# Editing a nanobody against an Acidobacteriota cytochrome c domain-containing protein

Target sequence: MSIPRLALAVLLCGATLAAQPKKEPPPFGGDYPKYWLDVCARCHGVNGNGRDNAGSPLPDNGFDFTDSRKAGRKKDSDWVRITLEGKEKMPAFKGKLTPEQAQKMVTDIIRPFGARH

Starting nanobody (the binder), numbered sequentially along its chain: EVQLVESGGGQVETGGSLRLSCQASGSISSLNLVAWFRQRPGKEREFVATIFIVGNVKTYGSSVKGRFTISRDNAKSTVYLQMNSLKPEDTAVYYCYAFSRSGESWGQGTQVTVSS

Modelled complex:
């Protein structure tokens, strides 16, 4: 029996496992900036502008929170609702964040991106 | 991997001020952000302040906004937390945190104690 053909079968099984996309957000660990960085920034960018560190648009990029005109037209409650319920490519975070935790994410992390300081 | 060393903790009376320092082993200009967290007695660790390096955006936890100021000195590779109008509920171990493309780093923590 050829040993190389058994190795190929093992590699194909590994590749199949790697193809499964993640759709559900992870549970909140208590650290708002860390959760932003590990979870939200994949689409929103570390700086809340929908771009990576090189300035290129992220895949599935979200709302640009640094655009003060657009951000100023949204209430905090609008963003809390979208965070909990999801919208389009934005997954729902209910069950992972409480309403109070979503509110703190909005007020302490997200809103400041669009405020001039 | 960036290493962080906090300093400036200590005891102070209510209404007093302290300045915490976080010195990074490398240039802070290469980081994505530097933040301060704290763990109050019997509580979970909580966010205090963040500086997002590229945009120079500063964010604060609602309990400290208006009293605490985060800042940086790139030449000294240091991030500061100026804590004014301190209250007994600010008593905690304060941790420096940094994030970059190479991962995250935490300092060992510095104790701040605010007496009545």
């Amino acid at each position: 029996m050829s040993i190389p053909r058994l190795a190929l079968a093992v590699l194909l099984c590994g590749a199949t496992l790697a193809a499964q996309p993640k759709k559900e957000p992870p549970p909140f660990g208590g650290d708002y900036p860390k959760y932003w960085l590990d979870v939200c920034a994949r689409c929103h960018g570390v700086n809340g502008n929908g771009r990576d560190n090189a300035g290129s648009p992220l895949p599935d990029n979200g709302f640009d929170f640094t655009d003060s005109r657009k951000a100023g037209r949204k209430k905090d409650s609008d963003w809390v609702r979208i965070t909990l319920e999801g919208k389009e490519k934005m997954p729902a975070f209910k069950g992972k964040l409480t309403p109070e935790q979503a509110q703190k994410m909005v007020t302490d992390i997200i809103r400041p991106f669009g405020a001039r300081h | 991997e960036v290493q962080l060393v906090e300093s400036g903790g200590g005891q102070v009376e209510t209404g007093g001020s302290l300045r915490l320092s976080c010195q990074a082993s490398g240039s802070i200009s290469s980081l994505n952000l530097v933040a301060w967290f704290r763990q109050r007695p019997g509580k979970e660790r909580e966010f205090v302040a963040t500086i997002f390096i590229v945009g120079n955006v500063k964010t604060y936890g609602s309990s400290v906004k208006g009293r605490f100021t985060i800042s940086r000195d790139n030449a000294k590779s240091t991030v500061y937390l100026q804590m004014n109008s301190l209250k007994p509920e600010d008593t905690a171990v304060y941790y420096c945190y940094a994030f970059s493309r190479s991962g995250e780093s935490w300092g060992q923590g510095t104790q701040v104690t605010v007496s009545s």

Every structure here, and every gain, loss or lack of change in binding, is a computational estimate rather than a measurement.

## Step 1

Q: What happens when the binder has arginine in place of Leu33 (CDR1), tyrosine in place of Phe52 (CDR2) and lysine in place of Arg101 (CDR3)?

A: Predicted binding is weaker than at the start. Neither design has a reliable placement on the target, so contacts cannot explain the difference. The start remains the running best.

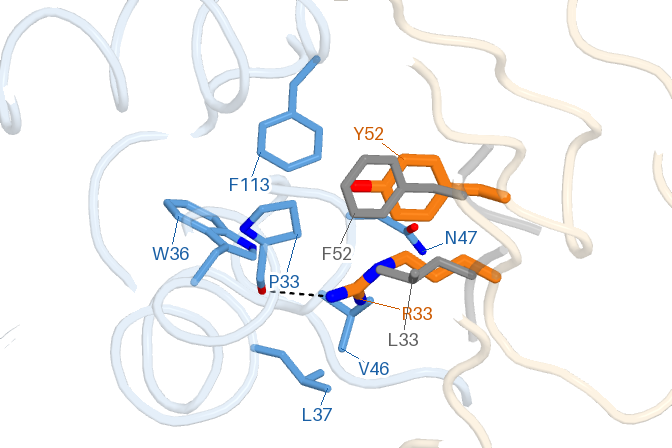
Tyrosine in place of Phe52 and arginine in place of Leu33 near target Pro33, Trp36 and Leu37, with old side chains gray, new ones orange and target residues blue. Only one of the repeated predictions is pictured each time, with dashes for its possible hydrogen bonds; only those that persist from model to model count as bonds in the text.

## Step 2

Q: How does the binder fare with histidine in place of Asn32 (CDR1) and leucine in place of Phe52?

A: The pair is predicted to weaken binding and is dropped. Leucine keeps position 52 hydrophobic but gives up its ring; with the binder's placement still uncertain, neither edit can be singled out.

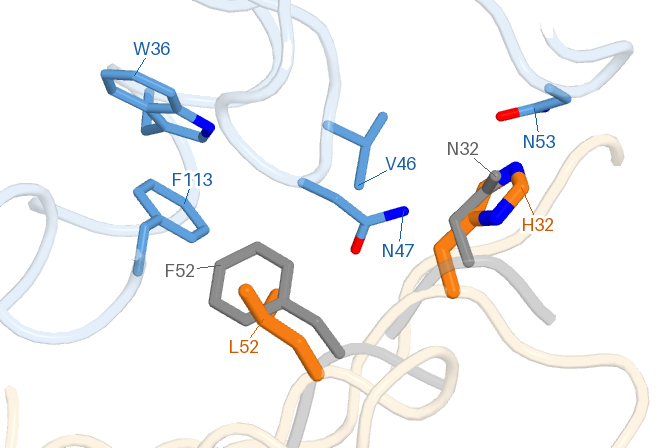
Leucine in place of Phe52 and histidine in place of Asn32, with target Trp36, Val46 and Asn53.

## Step 3

Q: What about methionine in place of the binder's Phe52 and, in CDR3, leucine in place of Tyr97 and aspartate in place of Glu104?

A: This variant is less likely to bind, by the model, and is set aside. It loses two aromatic rings and shortens an acidic side chain, but offers no dependable contacts to interpret.

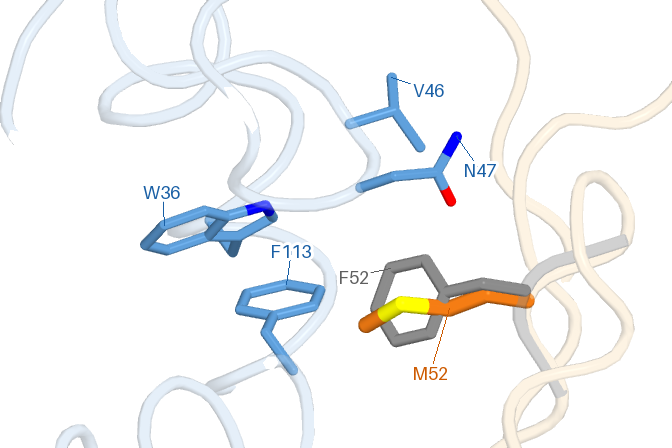
Methionine in place of Phe52, with target Trp36, Val46 and Phe113.

## Step 4

Q: What does arginine in place of the binder's Phe52 do alone?

A: It weakens predicted binding, so the start stays. The placement remains unresolved, but this single edit suggests that a hydrophobic ring suits the position better than a flexible, charged chain.

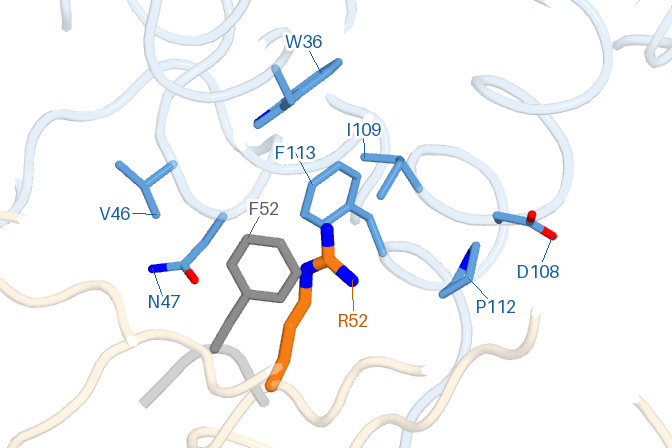
Arginine in place of Phe52, with target Trp36, Val46 and Phe113.

## Step 5

Q: What does proline in place of the binder's Glu104 do alone?

A: Predicted binding is stronger, and this becomes the running best. The binder now has a defined placement, yet Pro104 makes no lasting contact with the target. Proline restricts the backbone, so an effect on CDR3's shape is possible, though the contacts do not show it.

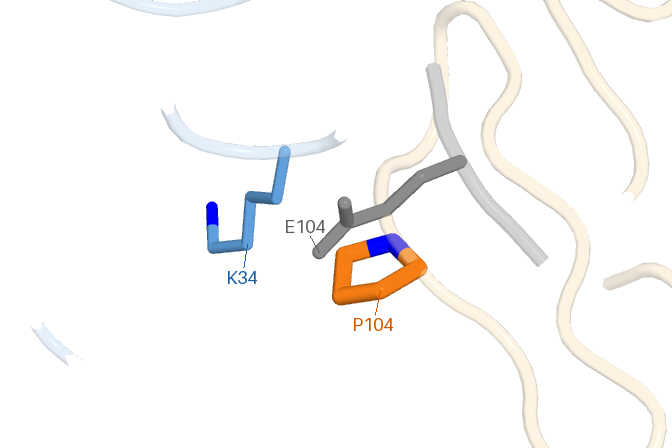
Proline in place of Glu104, with target Lys34.

## Step 6

Q: How does the binder fare with glycine in place of Leu33 and glutamine in place of Thr59 (CDR2)?

A: Predicted binding is far weaker, and both edits are dropped. In the running best, Leu33 rests against target Pro33 and Leu37, while Thr59 hydrogen-bonds to the backbone of target Asp108 and lies against Ile109 and Pro112. Glycine removes a hydrophobic side chain and glutamine moves the polar group farther out; either could explain why the variant has no reliable placement.

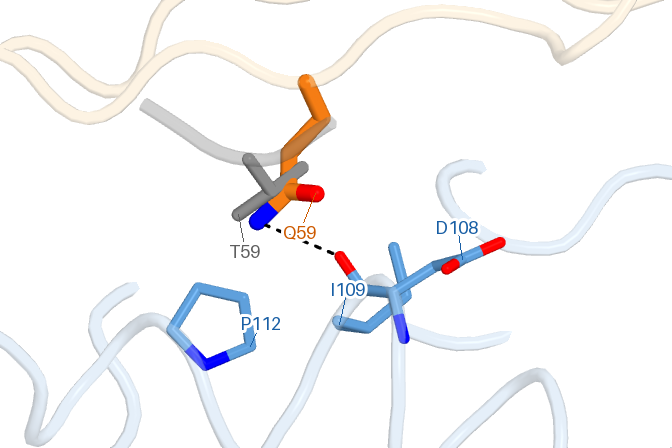
Glutamine in place of Thr59, with target Asp108, Ile109 and Pro112.

## Step 7

Q: What follows from threonine in place of the binder's Val54 (CDR2), isoleucine in place of Thr59 and phenylalanine in place of Tyr97?

A: The set is predicted to weaken binding greatly and is not kept. Val54 only grazes target Asn47 and Asn53, but Thr59 hydrogen-bonds to the target's Asp108 backbone and Tyr97 to its Asp31. Isoleucine and phenylalanine lack the hydroxyls for those bonds, which may be why the placement becomes uncertain.

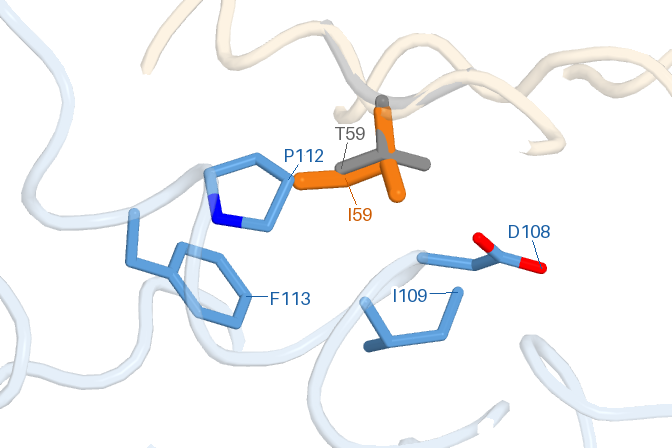
Isoleucine in place of Thr59, laid onto the earlier design's pose, with target Asp108, Ile109 and Pro112.

## Step 8

Q: What about phenylalanine in place of the binder's Leu31 (CDR1) and glycine in place of Thr59?

A: By the model, the variant is less likely to bind, so the running best stands. Leu31 has no consistent target contact to lose, whereas glycine removes the side chain that meets target Asp108, Ile109 and Pro112. That makes position 59 the likelier cause, though the variant cannot be placed with confidence.

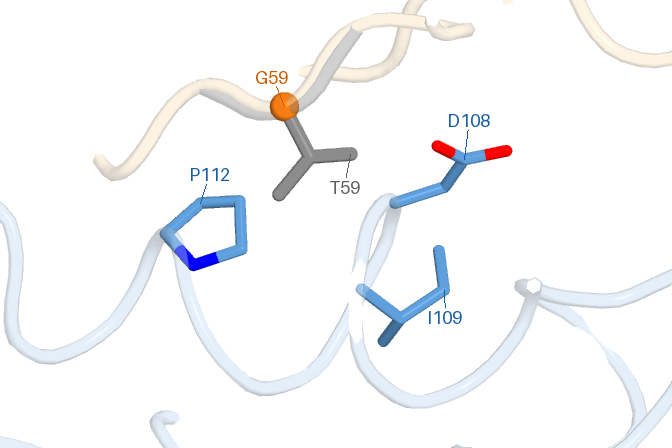
Glycine in place of Thr59, laid onto the earlier design's pose, with target Asp108, Ile109 and Pro112.

## Step 9

Q: What happens with arginine in place of the binder's Val54, phenylalanine in place of Gly55 (CDR2) and glutamate in place of Pro104?

A: Together they are predicted to strengthen binding, giving a new running best. Val54 and Gly55 only brush the target loop around Asn47. Now Arg54 and Phe55 both lie against that asparagine, and Arg54 hydrogen-bonds to the backbone of target Asn53. The restored Glu104 forms a salt bridge with target Lys34.

Elsewhere, binder Asn32 gains a hydrogen bond to target Asn53, binder Arg45 pairs with target Asp31, and binder Val57 meets target Pro112, while binder Leu33 and Thr50 leave target Pro33. The longer CDR2 side chains may steady an arrangement in which glutamate is useful, but no edit earns the credit alone.

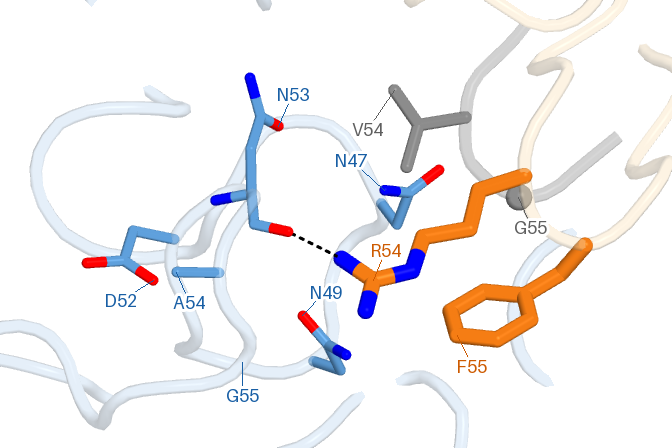
Arginine in place of Val54 and phenylalanine in place of Gly55, with target Asn47, Asn49 and Asn53.

## Step 10

Q: How does the binder fare with arginine in place of Val57 (CDR2) and tyrosine in place of Glu104?

A: Predicted binding falls sharply, and the pair is discarded. Val57 sits against target Pro112 and Phe113, a nonpolar patch probably ill suited to arginine, and tyrosine cannot replace the salt bridge to target Lys34. The variant has no trustworthy placement.

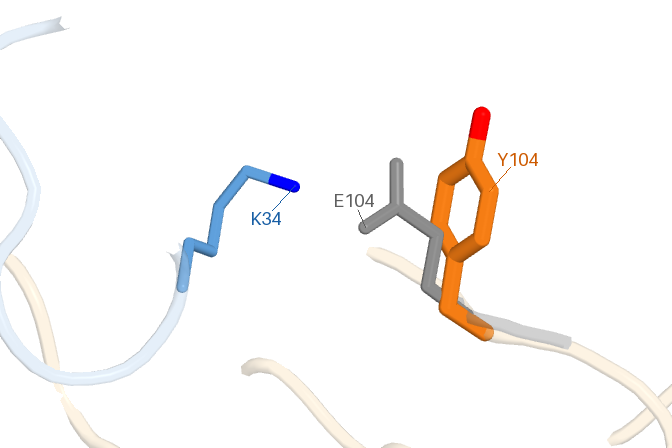
Tyrosine in place of Glu104, laid onto the earlier design's pose, with target Lys34.

## Step 11

Q: What about tyrosine in place of the binder's Asn32 and asparagine in place of Phe55?

A: Predicted binding is weaker, so neither is kept. Tyr32 preserves the hydrogen bond to target Asn53 and also leans on it. Asn55 still lies against target Asn47 and adds a hydrogen bond to its backbone. These added contacts do not explain the loss, though they may not repay the removal of a broad ring.

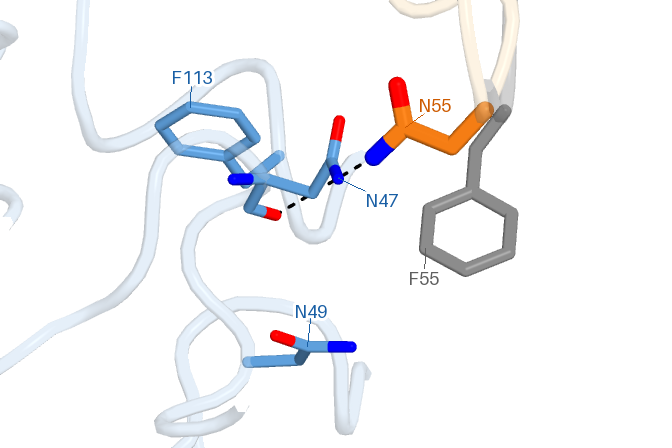
Asparagine in place of Phe55, with target Asn47, Asn49 and Phe113.

## Step 12

Q: What does serine in place of the binder's Phe55 do alone?

A: It makes the design far less likely to bind, by the model, and Phe55 stays. The ring lies against target Asn47, which serine scarcely reaches. This single edit suggests that covering the asparagine matters: even a polar target residue can offer a surface for an aromatic ring.

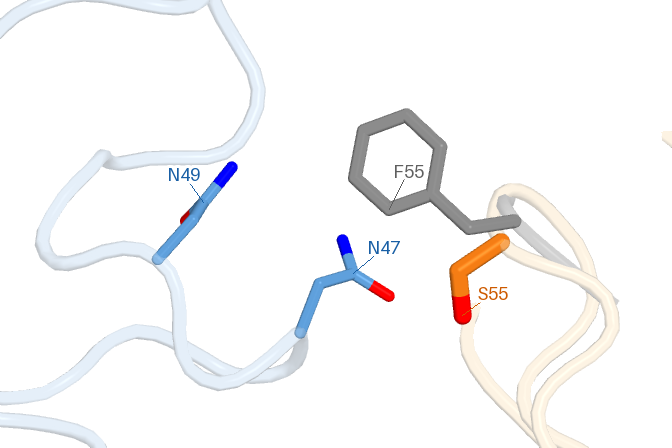
Serine in place of Phe55, with target Asn47 and Asn49.

## Step 13

Q: What follows from leucine in place of the binder's Arg54 and glutamine in place of Phe55?

A: Predicted binding is much weaker, leaving the running best unchanged. Both original residues rest on target Asn47, and Arg54 also bonds to the target's Asn53 backbone. Leucine's side chain cannot hydrogen-bond and glutamine lacks a ring, which may be why the binder no longer settles reliably.

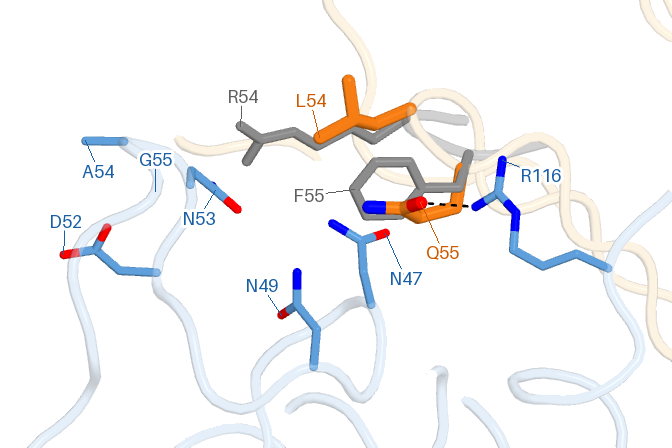
Glutamine in place of Phe55 and leucine in place of Arg54, with target Asn47, Asn49 and Asn53.

## Step 14

Q: How does the binder fare with threonine in place of Val57, isoleucine in place of Arg101 and phenylalanine in place of Glu104?

A: These edits are predicted to weaken binding greatly and are dropped. Arg101 only skims target Asn53, so the other two look more consequential: threonine makes the partner of target Pro112 and Phe113 more polar, and phenylalanine removes the charge facing target Lys34. With no dependable placement, this remains an inference.

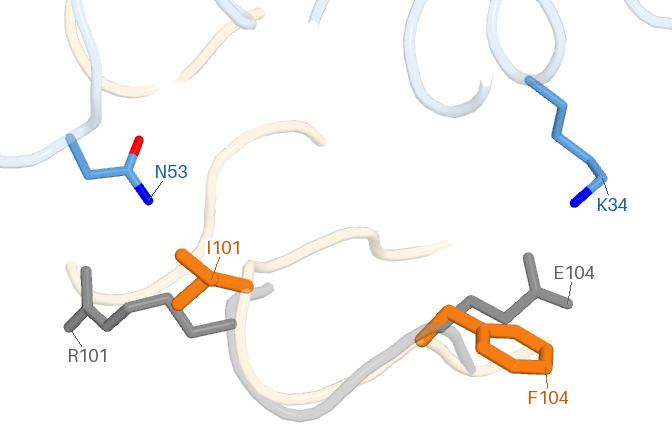
Phenylalanine in place of Glu104 and isoleucine in place of Arg101, laid onto the earlier design's pose, with target Lys34 and Asn53.

## Step 15

Q: What happens with methionine in place of the binder's Leu33 and arginine in place of Tyr97?

A: Predicted binding is far stronger, and this becomes the running best. Of the target's helix residues, Leu33 touches only Leu37, whereas flexible Met33 reaches Pro33 too. Tyr97 lies against target Lys34 and Leu37; Arg97 instead forms a salt bridge with target Asp31, despite sitting near the positive Lys34.

Binder Phe47, Thr50 and Phe99 gain contacts with target Asp108, Pro33 and Lys34, respectively. Losses include binder Arg45's salt bridge to target Asp31 and binder Asn32's hydrogen bond to target Asn53. Charge pairing and closer nonpolar contact may both contribute.

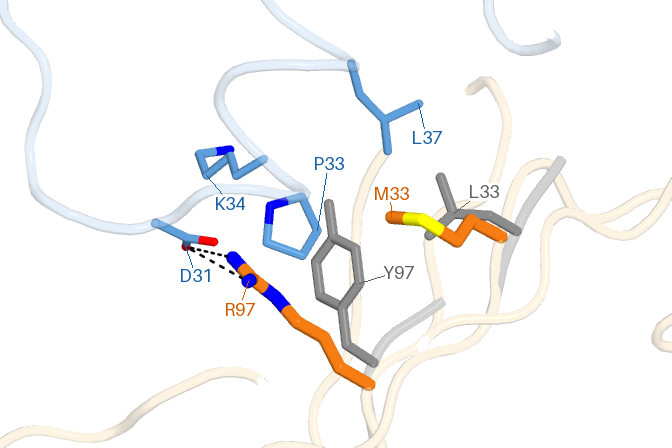
Arginine in place of Tyr97 and methionine in place of Leu33, with target Asp31, Pro33, Lys34 and Leu37.

## Step 16

Q: What about lysine in place of the binder's Arg54, methionine in place of Phe99 (CDR3) and glutamate in place of Arg101?

A: The model rates this variant far less likely to bind, so it is set aside. Lys54 keeps the bond to target Asn53's backbone, and Glu101 hydrogen-bonds to that asparagine where Arg101 rested against it. Met99 retains target Leu37 but loses Lys34, and binder Phe47 leaves target Asp108. Reduced surface contact is a plausible cause, though the edits are not separated.

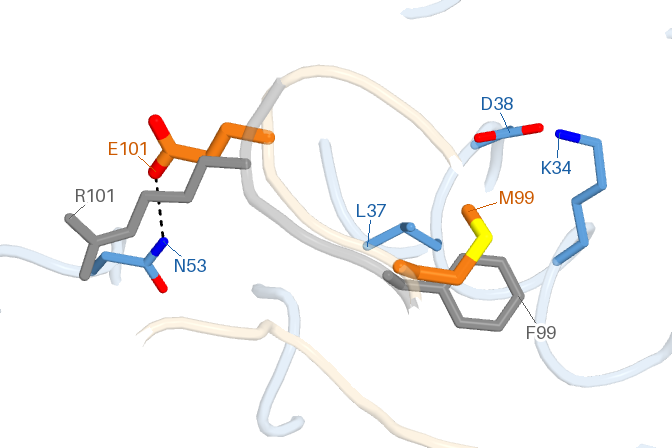
Methionine in place of Phe99 and glutamate in place of Arg101, with target Lys34, Leu37 and Asn53.

## Step 17

Q: What follows from leucine in place of the binder's Thr50 (CDR2), lysine in place of Phe55 and leucine in place of Phe99?

A: Predicted binding drops steeply, and none is kept. Leu50 still meets target Pro33 and Lys55 still meets target Asn47, but Leu99 trades target Lys34 and Leu37 for Pro33. Binder Phe47 also loses target Ile109. Flat rings may fit at 55 and 99 better than these chains do.

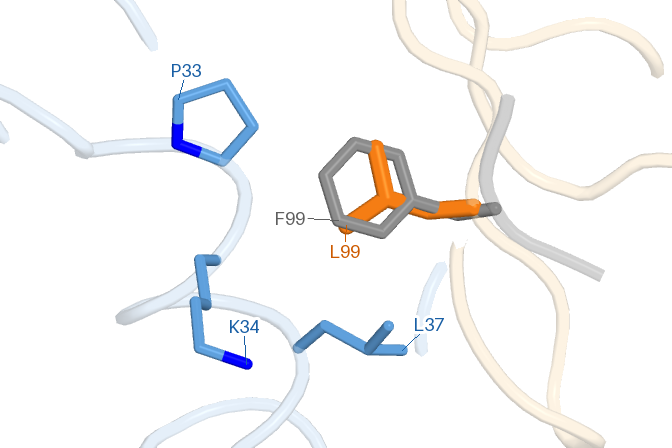
Leucine in place of Phe99, with target Pro33, Lys34 and Leu37.

## Step 18

Q: How does the binder fare with glutamine in place of Thr59 and tyrosine in place of Arg97?

A: The pair is predicted to weaken binding greatly and is discarded. Gln59 touches more of the target's helix, but its backbone hydrogen bond moves from Asp108 to Ile109. Tyr97 loses the salt bridge to target Asp31 and only grazes Leu37. The binder shifts, parting its Met33 from target Pro33 and breaking its Arg54 bond to target Asn53, so the local gain seems to come at a wider cost.

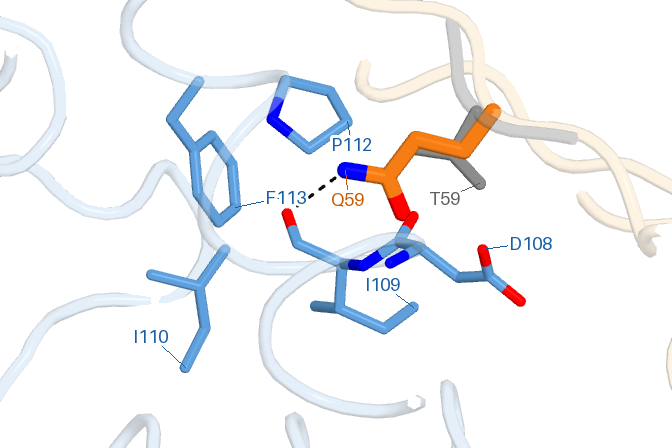
Glutamine in place of Thr59, with target Asp108, Ile109 and Pro112.

## Step 19

Q: What does leucine in place of the binder's Arg97 do alone?

A: Predicted binding is far weaker, so Arg97 stays. Leucine makes no persistent target contact, and binder Thr50 slips off target Pro33. The edit removes both the attraction to target Asp31 and the like charge beside target Lys34, suggesting that the salt bridge outweighs the repulsion.

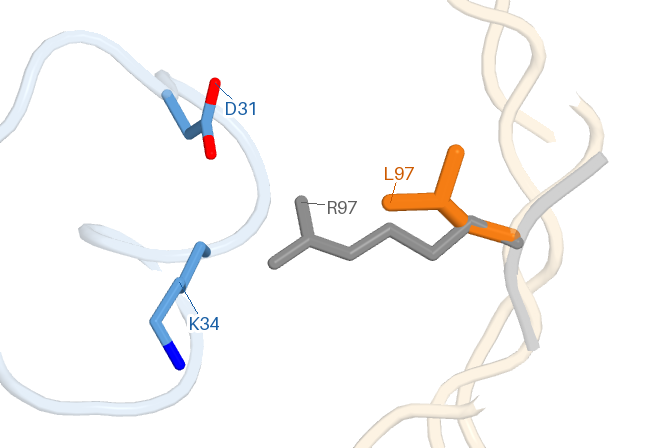
Leucine in place of Arg97, with target Asp31 and Lys34.

## The resulting design

The overall best comes from step 15, with a confidently modelled interface and far stronger predicted binding than the start. It carries methionine in place of Leu33, arginine in place of Val54, phenylalanine in place of Gly55 and arginine in place of Tyr97.

Final sequence: EVQLVESGGGQVETGGSLRLSCQASGSISSLNMVAWFRQRPGKEREFVATIFIRFNVKTYGSSVKGRFTISRDNAKSTVYLQMNSLKPEDTAVYYCRAFSRSGESWGQGTQVTVSS

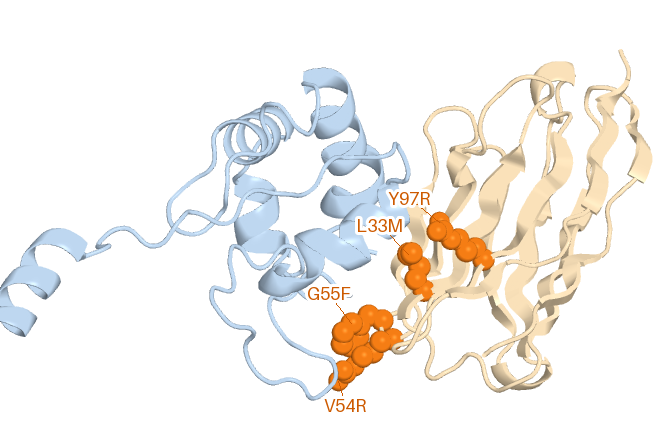
The whole final complex, with the target pale blue, the binder pale orange and side chains that differ from the start as orange spheres.

## What this target wants from a binder

The predictions favor complementary charges: binder Arg97 for target Asp31, and binder Glu104 for target Lys34. They also favor a ring at binder position 55 against target Asn47, beside a long hydrogen-bond donor, Arg54, that reaches the target's Asn53 backbone. Single edits support Arg97 and Phe55 most directly.

On the target's helices, the model favors mostly nonpolar partners. Binder Met33 and Phe99 cover target Pro33, Lys34 and Leu37, with framework Phe37 and Phe47 also meeting Pro33. Binder Phe52 lies against target Trp36, Val46 and Phe113, and binder Val57 against target Pro112 and Phe113. Binder Thr59 supplies a compact hydrogen-bonding side chain at the target's Asp108 backbone.

The predictions argue against serine at 55, leucine at 97 and arginine at 52. Less certainly, because the edits came in groups, they discourage removing the ring at 99, replacing Thr59, making 57 polar or putting an aromatic residue at 104.